# Mutating a minibinder against a Rubritalea rhodanese domain

The target is a rhodanese domain-containing protein from Rubritalea.

Target sequence: MKTISVISILIGGAVTSSCTSSLSELDKSDAESSATQVKEKQVAESAGAEKETAAPVVVSELPIEKVFELQQTGSILLIDTRSPIFYKLGHIDGAYSLPLKSFDKNFESSRSTLDAAVTKGKKIVIYCQSEKCPDSLKMARSLAKSGYKVSVFKGGWELWKMSGL

Starting binder sequence: DLLIIAILRRLIEIAEKAKNQPPESRKIIRRFLMRFYEKYKKTKNPEVRRLAEELRRYIEELERSQ

Here is the predicted structure of the unmutated complex.
């Protein structure tokens, strides 16, 4: 076994706070109610900088040909955003039911399915009834805000069925 | 290339069943199939090319049956 020791010890302490005595002229309003110290120390902003780097909202579109290929190779998790009754009447084989109207209620219980797809390298693809149904894009945006990379199949159930699939 | 061969064989099955579909569905199926033919017609693998050409013959039959 080859052990490569990478030791990067860089100790740089620069404590030169330039205390150029900027004249903080206290207001003449004598509101010297002292002692209520605002704990500015807890404003260690360095931790807050990471919130701005949250994964960008990534929503792309996939044509039916790509969805079909991914399905044939087992490389897809399809999310059906339609109501449970439409799902029961017919859905794309293997699609996971996550209705938009119950998203807030069902999202946490769906995390394990979504996370498993990510771990297996599957594409998460959202669909609805047809191109005229906005629910697939709405669901995709909600999942993207939660950190999932997702795509939309806009043709939906109708195009899939009319294509003989 | 084994996956592509399996995909093309599945597409040929779809094309064969398309003859029994309404005309509007046959048009949609034909366009779907044609995109795969265009994608695979220039591959190096001879069996993939053979299946792609077989697929094209089914597409032509669908066009004539319209």
């Amino acid at each position: 076994m080859k052990t490569i020791s990478v030791i990067s010890i860089l100790i740089g302490g620069a404590v030169t706070s330039s205390c150029t005595s900027s004249l903080s002229e206290l207001d003449k309003s004598d509101a010297e109610s002292s002692a209520t110290q605002v704990k500015e120390k807890q404003v260690a902003e360095s931790a807050g900088a990471e919130k701005e780097t949250a994964a960008p909202v990534v929503v792309s579109e996939l044509p039916i040909e790509k969805v079909f290929e991914l399905q044939q190779t087992g490389s897809i998790l399809l999310i059906d955003t339609r109501s449970p009754i439409f799902y029961k009447l017919g859905h794309i084989d293997g699609a996971y039911s996550l209705p938009l109207k119950s998203f807030d209620k069902n999202f946490e219980s769906s995390r394990s399915t979504l996370d498993a797809a990510v771990t297996k390298g599957k594409k998460i693809v959202i669909y609805c009834q047809s191109e005229k149904c906005p629910d697939s894009l709405k669901m995709a945006r909600s999942l993207a805000k939660s950190g999932y990379k997702v795509s939309v199949f806009k043709g939906g159930w109708e195009l899939w069925k009319m294509s003989g699939l | 290339d084994l996956l592509i061969i399996a995909i093309l064989r599945r597409l040929i099955e779809i094309a064969e069943k398309a003859k029994n579909q309404p005309p509007e569905s046959r048009k949609i199926i034909r366009r779907f199939l044609m995109r795969f033919y265009e994608k695979y017609k220039k591959t190096k693998n001879p069996e993939v090319r053979r299946l792609a050409e077989e697929l094209r013959r089914y597409i032509e039959e669908l066009e004539r049956s319209q």

Nothing here has been measured: the structures and all effects on binding are a model's predictions.

## Design 1: Y40N

We begin with Y40N, for which predicted binding worsens sharply. In the starting design, our first incumbent, Y40 sits on the binder's second helix and hydrogen-bonds to target E69. Asparagine can also donate a hydrogen bond, but it is much shorter than tyrosine and presumably cannot reach the carboxylate. The model finds no reliable placement for this variant, so that explanation rests on the old contact alone.

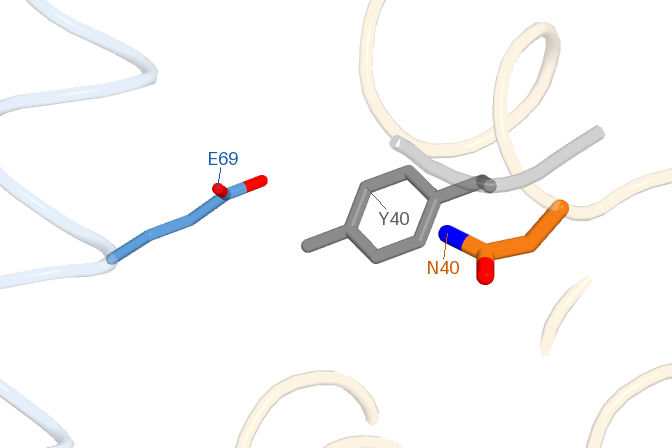
Y40N beside target E69, with the old side chain in gray, the new one in orange and the target in blue. Each close-up shows one of several predicted models, with close polar atoms joined by dashes; some don't hold up in repeat predictions, and the text doesn't count them.

## Design 2: R10I

Incorporating R10I is expected to reduce affinity substantially. R10, on the binder's first helix, lies against target F68, a reminder that arginine's long chain and flat guanidinium make it a good partner for an aromatic ring. Isoleucine only grazes target F68 and Q72, and the binder shifts on the target. Reach seems to matter more here than hydrophobicity, and R10 stays.

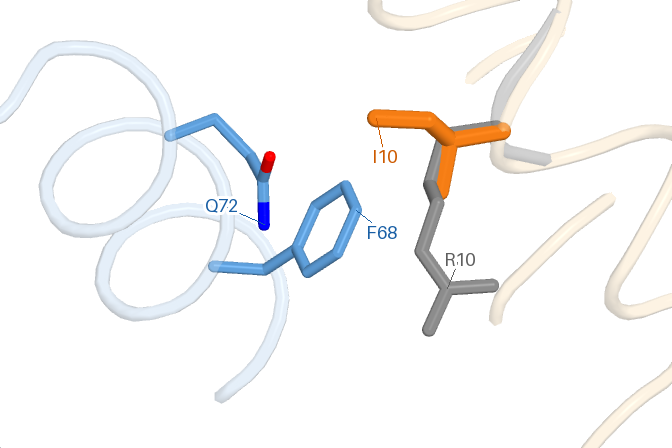
R10I with target F68 and Q72, the old binder superimposed on the new pose.

## Design 3: I7H

The I7H change badly hurts predicted binding. In the incumbent, I7 on helix 1 rests against target Q72. Histidine could in principle hydrogen-bond to a glutamine, but it also replaces a compact aliphatic group with a flat, polar ring. The variant has no dependable docked structure, so we cannot tell whether shape or polarity is the trouble. The binder keeps I7.

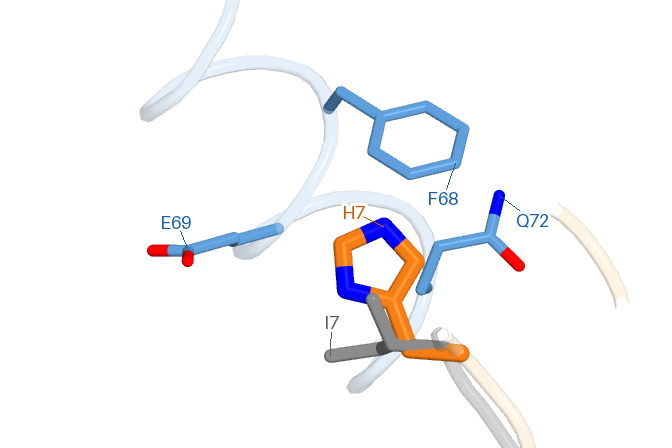
I7H laid onto the earlier design's pose, with target F68, E69 and Q72.

## Design 4: K39R+Y40E

Per the model, K39R+Y40E impairs recognition of the target. These neighbors on binder helix 2 both engage target E69 in the incumbent. R39 preserves the salt bridge that lysine makes, whereas E40 gives up the tyrosine's hydrogen bond and finds no lasting contact. A charged glutamate cannot donate to another carboxylate, which makes Y40E the likelier culprit, though this pair does not separate the two. Neither mutation is kept.

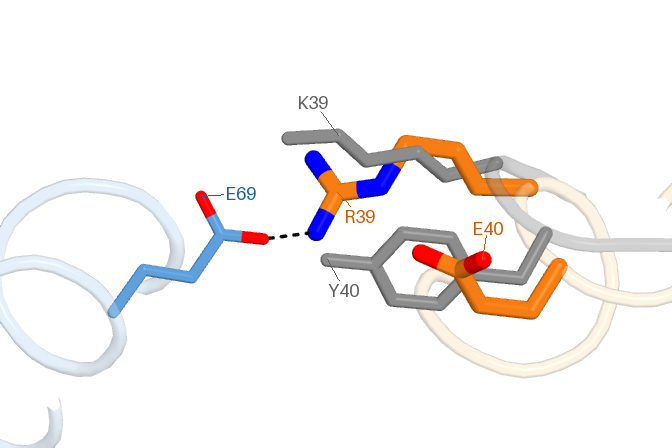
K39R+Y40E shown with target E69.

## Design 5: F32P+R35K

Variant F32P+R35K, modelled against the target, shows a large loss in affinity. Binder F32 lies at the center of the interface, touching target I64, E65, F68 and L165, while binder R35 lies along target E65 and forms a salt bridge with it. Proline removes the aromatic ring and is liable to kink helix 2; lysine at least retains the charge. I suspect the proline, but with two mutations and no trustworthy pose that remains an inference. The incumbent stands.

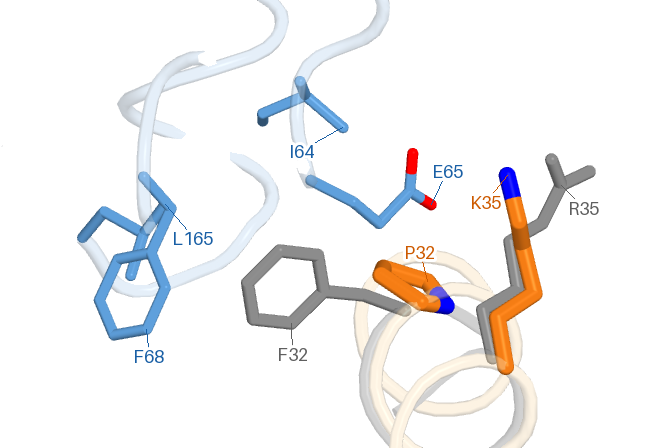
F32P+R35K placed on the earlier design's pose, with target I64, E65, F68 and L165.

## Design 6: K19L+Y40R

Next comes K19L+Y40R, and computed binding worsens greatly. K19, on binder helix 1, has no persistent contact with the target, while Y40 supplies the hydrogen bond to target E69. An arginine near that glutamate looks attractive on charge alone, yet the model cannot settle on a complex. Losing the rigid tyrosine may again be the problem, although an effect of K19L on the binder itself cannot be excluded. Both mutations are dropped.

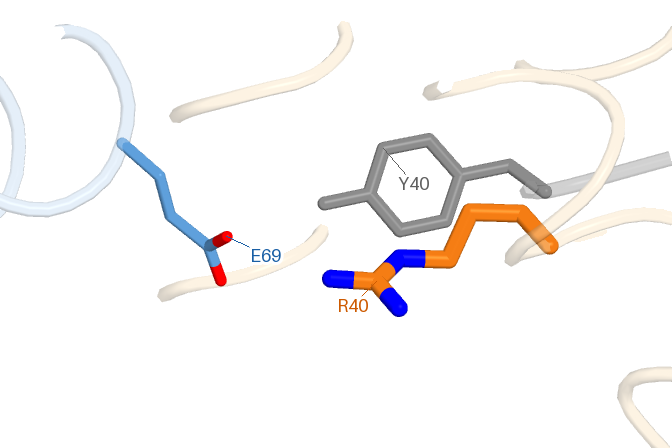
The Y40R mutation next to target E69.

## Design 7: I29T

Incorporating I29T is predicted to boost affinity. I29, on binder helix 2, simply leans on target S163. Threonine keeps that contact and adds hydrogen bonding to the backbone of target M162 and S163. These residues close a target helix, where backbone carbonyls commonly lack their usual helical partners, so a small hydroxyl-bearing side chain plausibly suits the spot better than a hydrocarbon. This design becomes the incumbent.

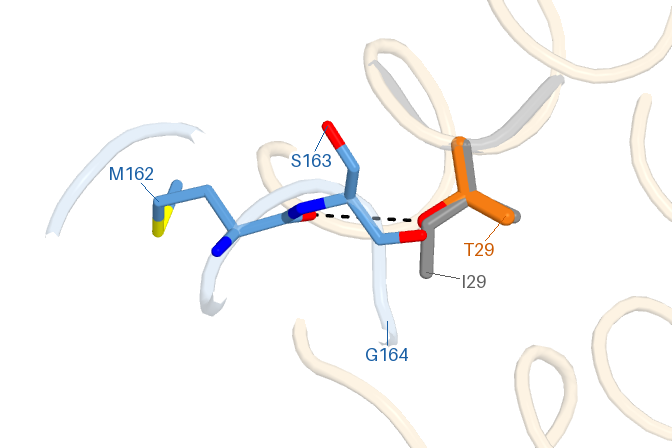
I29T with target M162, S163 and G164, the old binder overlaid on the new pose.

## Design 8: I14L+T29V

The I14L+T29V change hurts modelled binding severely. I14 on binder helix 1 spans target F68 and L165, but leucine holds only L165. Valine has nearly the shape of threonine and still touches target S163, but without a hydroxyl the backbone hydrogen bonds disappear. Binder F32 also loses its contact with target L165. Two conservative-looking mutations thus each remove something, and the cost cannot be apportioned between them. I14 and T29 remain.

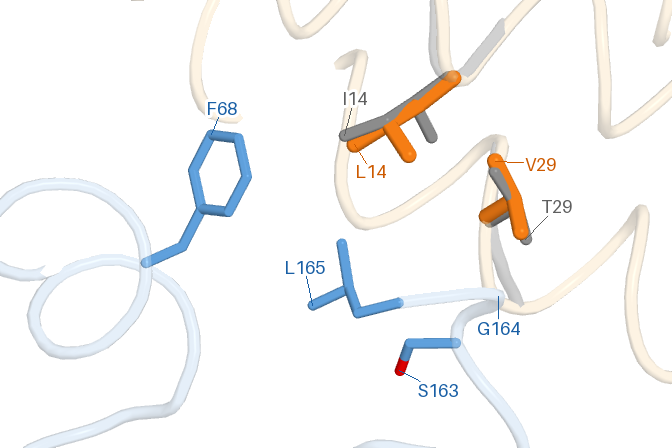
I14L+T29V with target F68, S163, G164 and L165, the old binder superimposed on the new pose.

## Design 9: F36L

According to the model, F36L enhances recognition of the target. Position 36 on binder helix 2 meets target E65, F68 and E69 whether it is phenylalanine or leucine, so the contacts do not explain the gain. Leucine is a good helix former, and its smaller side chain may settle more easily against the target helix, but that is conjecture. L36 joins T29 in the incumbent.

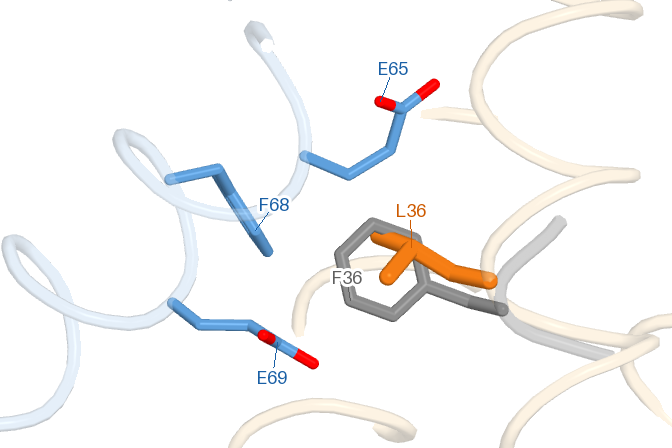
F36L against target E65, F68 and E69.

## Design 10: E24Q

Variant E24Q comes out with a loss in predicted affinity. E24, near the start of binder helix 2, only brushes target M162, and glutamine makes fuller contact with it, so the contacts give no reason for the decline. An acidic residue often stabilizes the N-terminal turn of a helix, and neutralizing it could cost more than the added packing returns. E24 is retained.

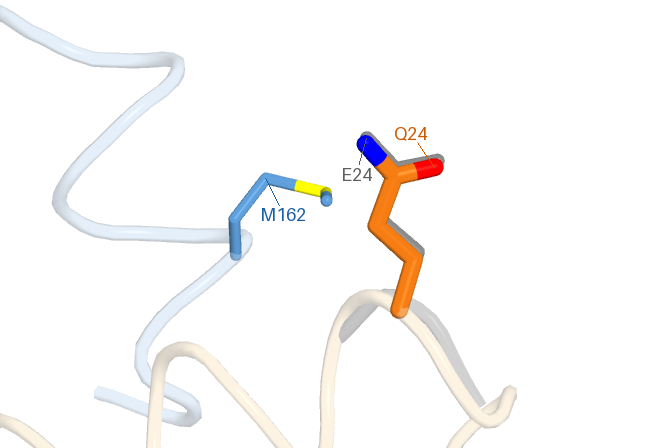
E24Q alongside target M162.

## Design 11: L11S

With L11S, predicted binding becomes far worse. L11 on binder helix 1 is part of the cluster around target F68, and serine scarcely reaches that ring. The effects spread: binder R10 picks up target Q72, while binder L36 loses target E69. A small polar residue probably leaves a gap in the hydrophobic enclosure, which its neighbors cannot make good. The incumbent is unchanged.

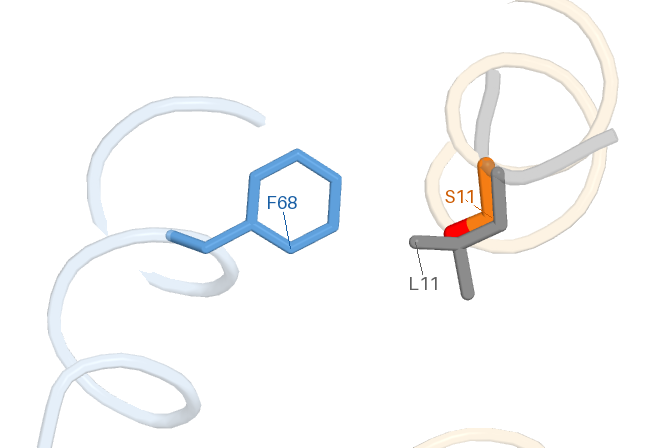
L11S facing target F68.

## Design 12: T29K

Incorporating T29K is computed to reduce affinity markedly. Lysine still contacts target S163 and hydrogen-bonds to the backbone of target M162, but the bond to the S163 backbone is gone. Binder I28 also comes away from S163. Being a donor is evidently not enough at this position; the likely requirement is a short side chain that holds its donor close to the end of the target helix. T29 stays.

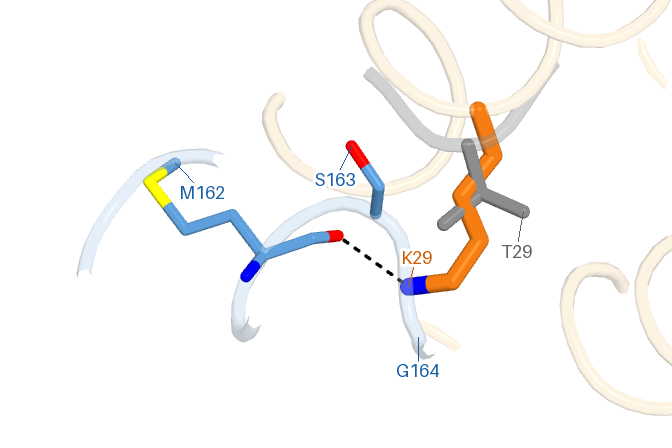
T29K with target M162, S163 and G164.

## Design 13: Q21R+I28Y

The Q21R+I28Y change helps predicted binding. Q21, in the loop between the binder's first two helices, only skims target G164. Arginine lies properly against G164 and reaches the backbone of target K161 with a hydrogen bond. On helix 2, I28 touches target M162 and S163, whereas the larger tyrosine covers L159 and M162, a more hydrophobic pair that should suit a ring.

There is some give and take, since binder T29 loses its packing on target S163 and its bond to the M162 backbone, keeping the bond to the S163 backbone. Either mutation, or both, could account for the net gain, and the two enter the incumbent together.

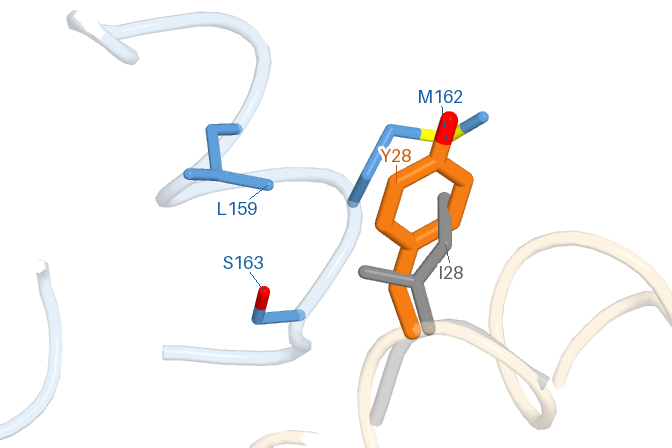
The I28Y mutation with target L159, M162 and S163.

## Design 14: I14M

In the model, I14M strongly impairs recognition of the target. Methionine keeps the contact with target L165 but loses target F68, just as leucine does in design 8, and this time there is no second mutation to share the blame. All three side chains are hydrophobic and similar in size, so the difference probably lies in isoleucine's β-branched shape, which lets it meet both target residues at once. The mutation is rejected.

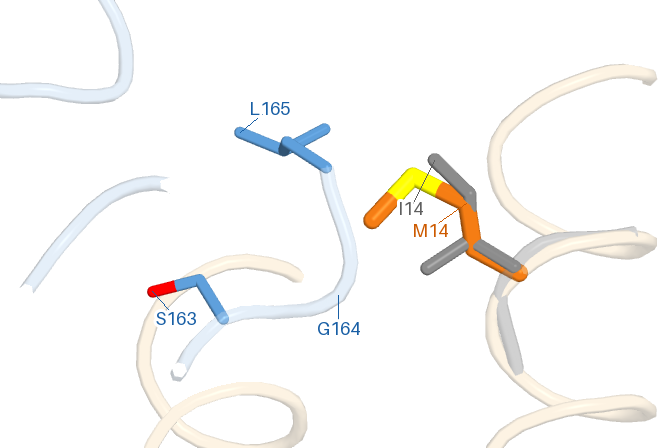
I14M with target S163, G164 and L165, the old binder laid onto the new pose.

## Design 15: I14S

Variant I14S, assessed against the target, gives a steep loss in computed affinity. Serine has little of the nonpolar surface with which binder I14 bridges target F68 and L165, and no convincing complex emerges. We therefore have no new contacts to read, but the result agrees with the idea that this position needs a closely fitting hydrophobe. Isoleucine is kept.

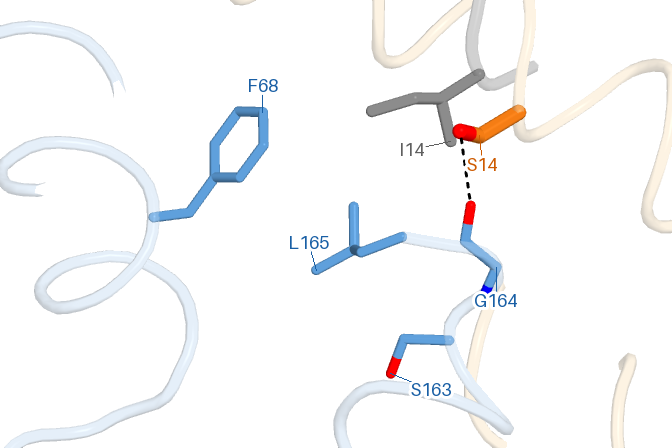
I14S with target F68, S163, G164 and L165.

## Design 16: Y28D

Turning to Y28D, modelled binding worsens by a wide margin. Binder Y28 lies across target L159 and M162, while aspartate reaches only M162. It also sets a carboxylate against nonpolar side chains, where shedding water is likely to be expensive. This supports a role for the tyrosine in the incumbent, where it remains, though it does not tell us whether tyrosine alone would beat the original isoleucine.

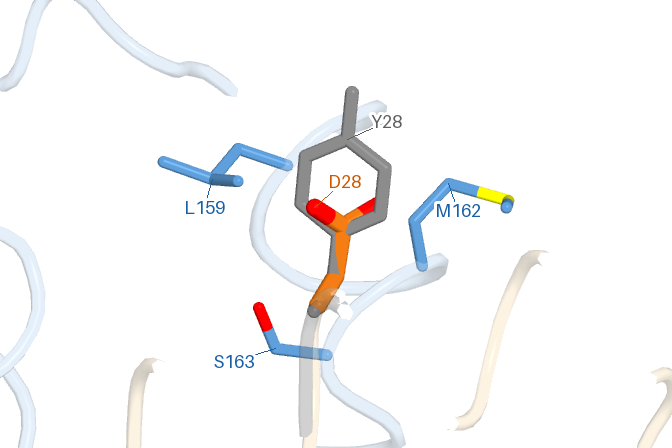
Y28D near target L159, M162 and S163.

## Design 17: Y40E

Incorporating Y40E is expected to cut affinity drastically. The hydrogen bond from binder Y40 to target E69 is replaced by a close approach of two negative charges, so repulsion probably compounds the lost bond. The same mutation accompanies a milder predicted loss in design 4, but that design also carries K39R and has a different parent, so we cannot say that the arginine cushions it. Y40 stays.

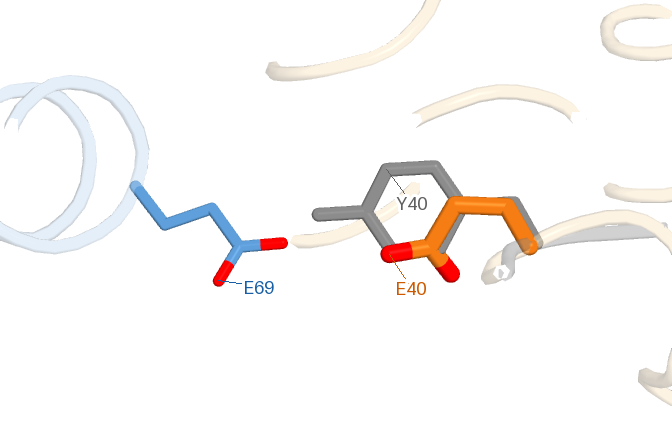
Y40E beside target E69, the old binder overlaid on the new pose.

## Design 18: F32Y

The F32Y change does great harm to predicted binding. It adds only a hydroxyl, yet the model can no longer place the binder with confidence. In the incumbent, binder F32 is hemmed in by target I64, E65, F68 and L165, and this largely nonpolar site may offer neither room nor a well-placed partner for a hydroxyl at the tip of the ring. Phenylalanine is retained.

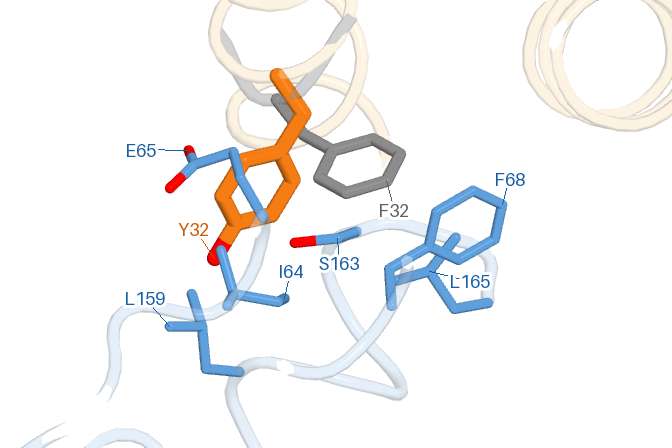
F32Y laid onto the earlier design's pose, with target I64, E65, F68, L159, S163 and L165.

## The resulting binder

The best design overall is design 13, which carries Q21R+I28Y+I29T+F36L relative to the start. It is predicted to bind far better than the starting design, and its interface is modelled with confidence.

Final binder sequence: DLLIIAILRRLIEIAEKAKNRPPESRKYTRRFLMRLYEKYKKTKNPEVRRLAEELRRYIEELERSQ

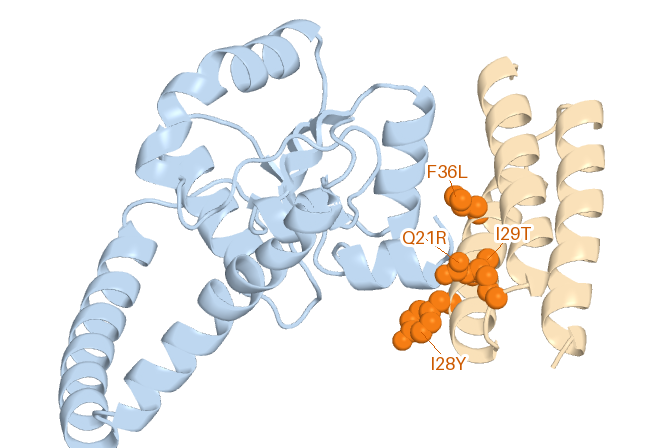
The whole final complex, with the target in pale blue, the binder in pale orange and the side chains that differ from the start as orange spheres.

## What this target wants from a binder

The predictions favor a closely fitted hydrophobic center around target F68 and L165. Binder F32 and I14 touch both, while L11, L36 and the long side chain of R10 complete the enclosure of F68. Shape appears to count as much as hydrophobicity: phenylalanine is preferred to tyrosine at 32, isoleucine to methionine at 14, and leucine to phenylalanine at 36. Nearby, binder I7 rests on target Q72 and the untested L3 on target T73.

Along the acidic edge, the favored design pairs binder R35 with target E65, and binder K39 and Y40 with target E69. Neither salt bridge is probed in isolation, but every design that replaces Y40 is predicted to bind less well.

At the target's C-terminal end, the predictions favor hydrogen bonds to the backbone, from binder R21 to K161, S25 to M162 and T29 to S163, together with a broad side chain such as Y28 over target L159 and M162.

The predictions argue against small polar residues at binder positions 11 and 14, acids at 28 and 40, histidine at 7, isoleucine at 10, a long lysine at 29, and glutamine in place of E24.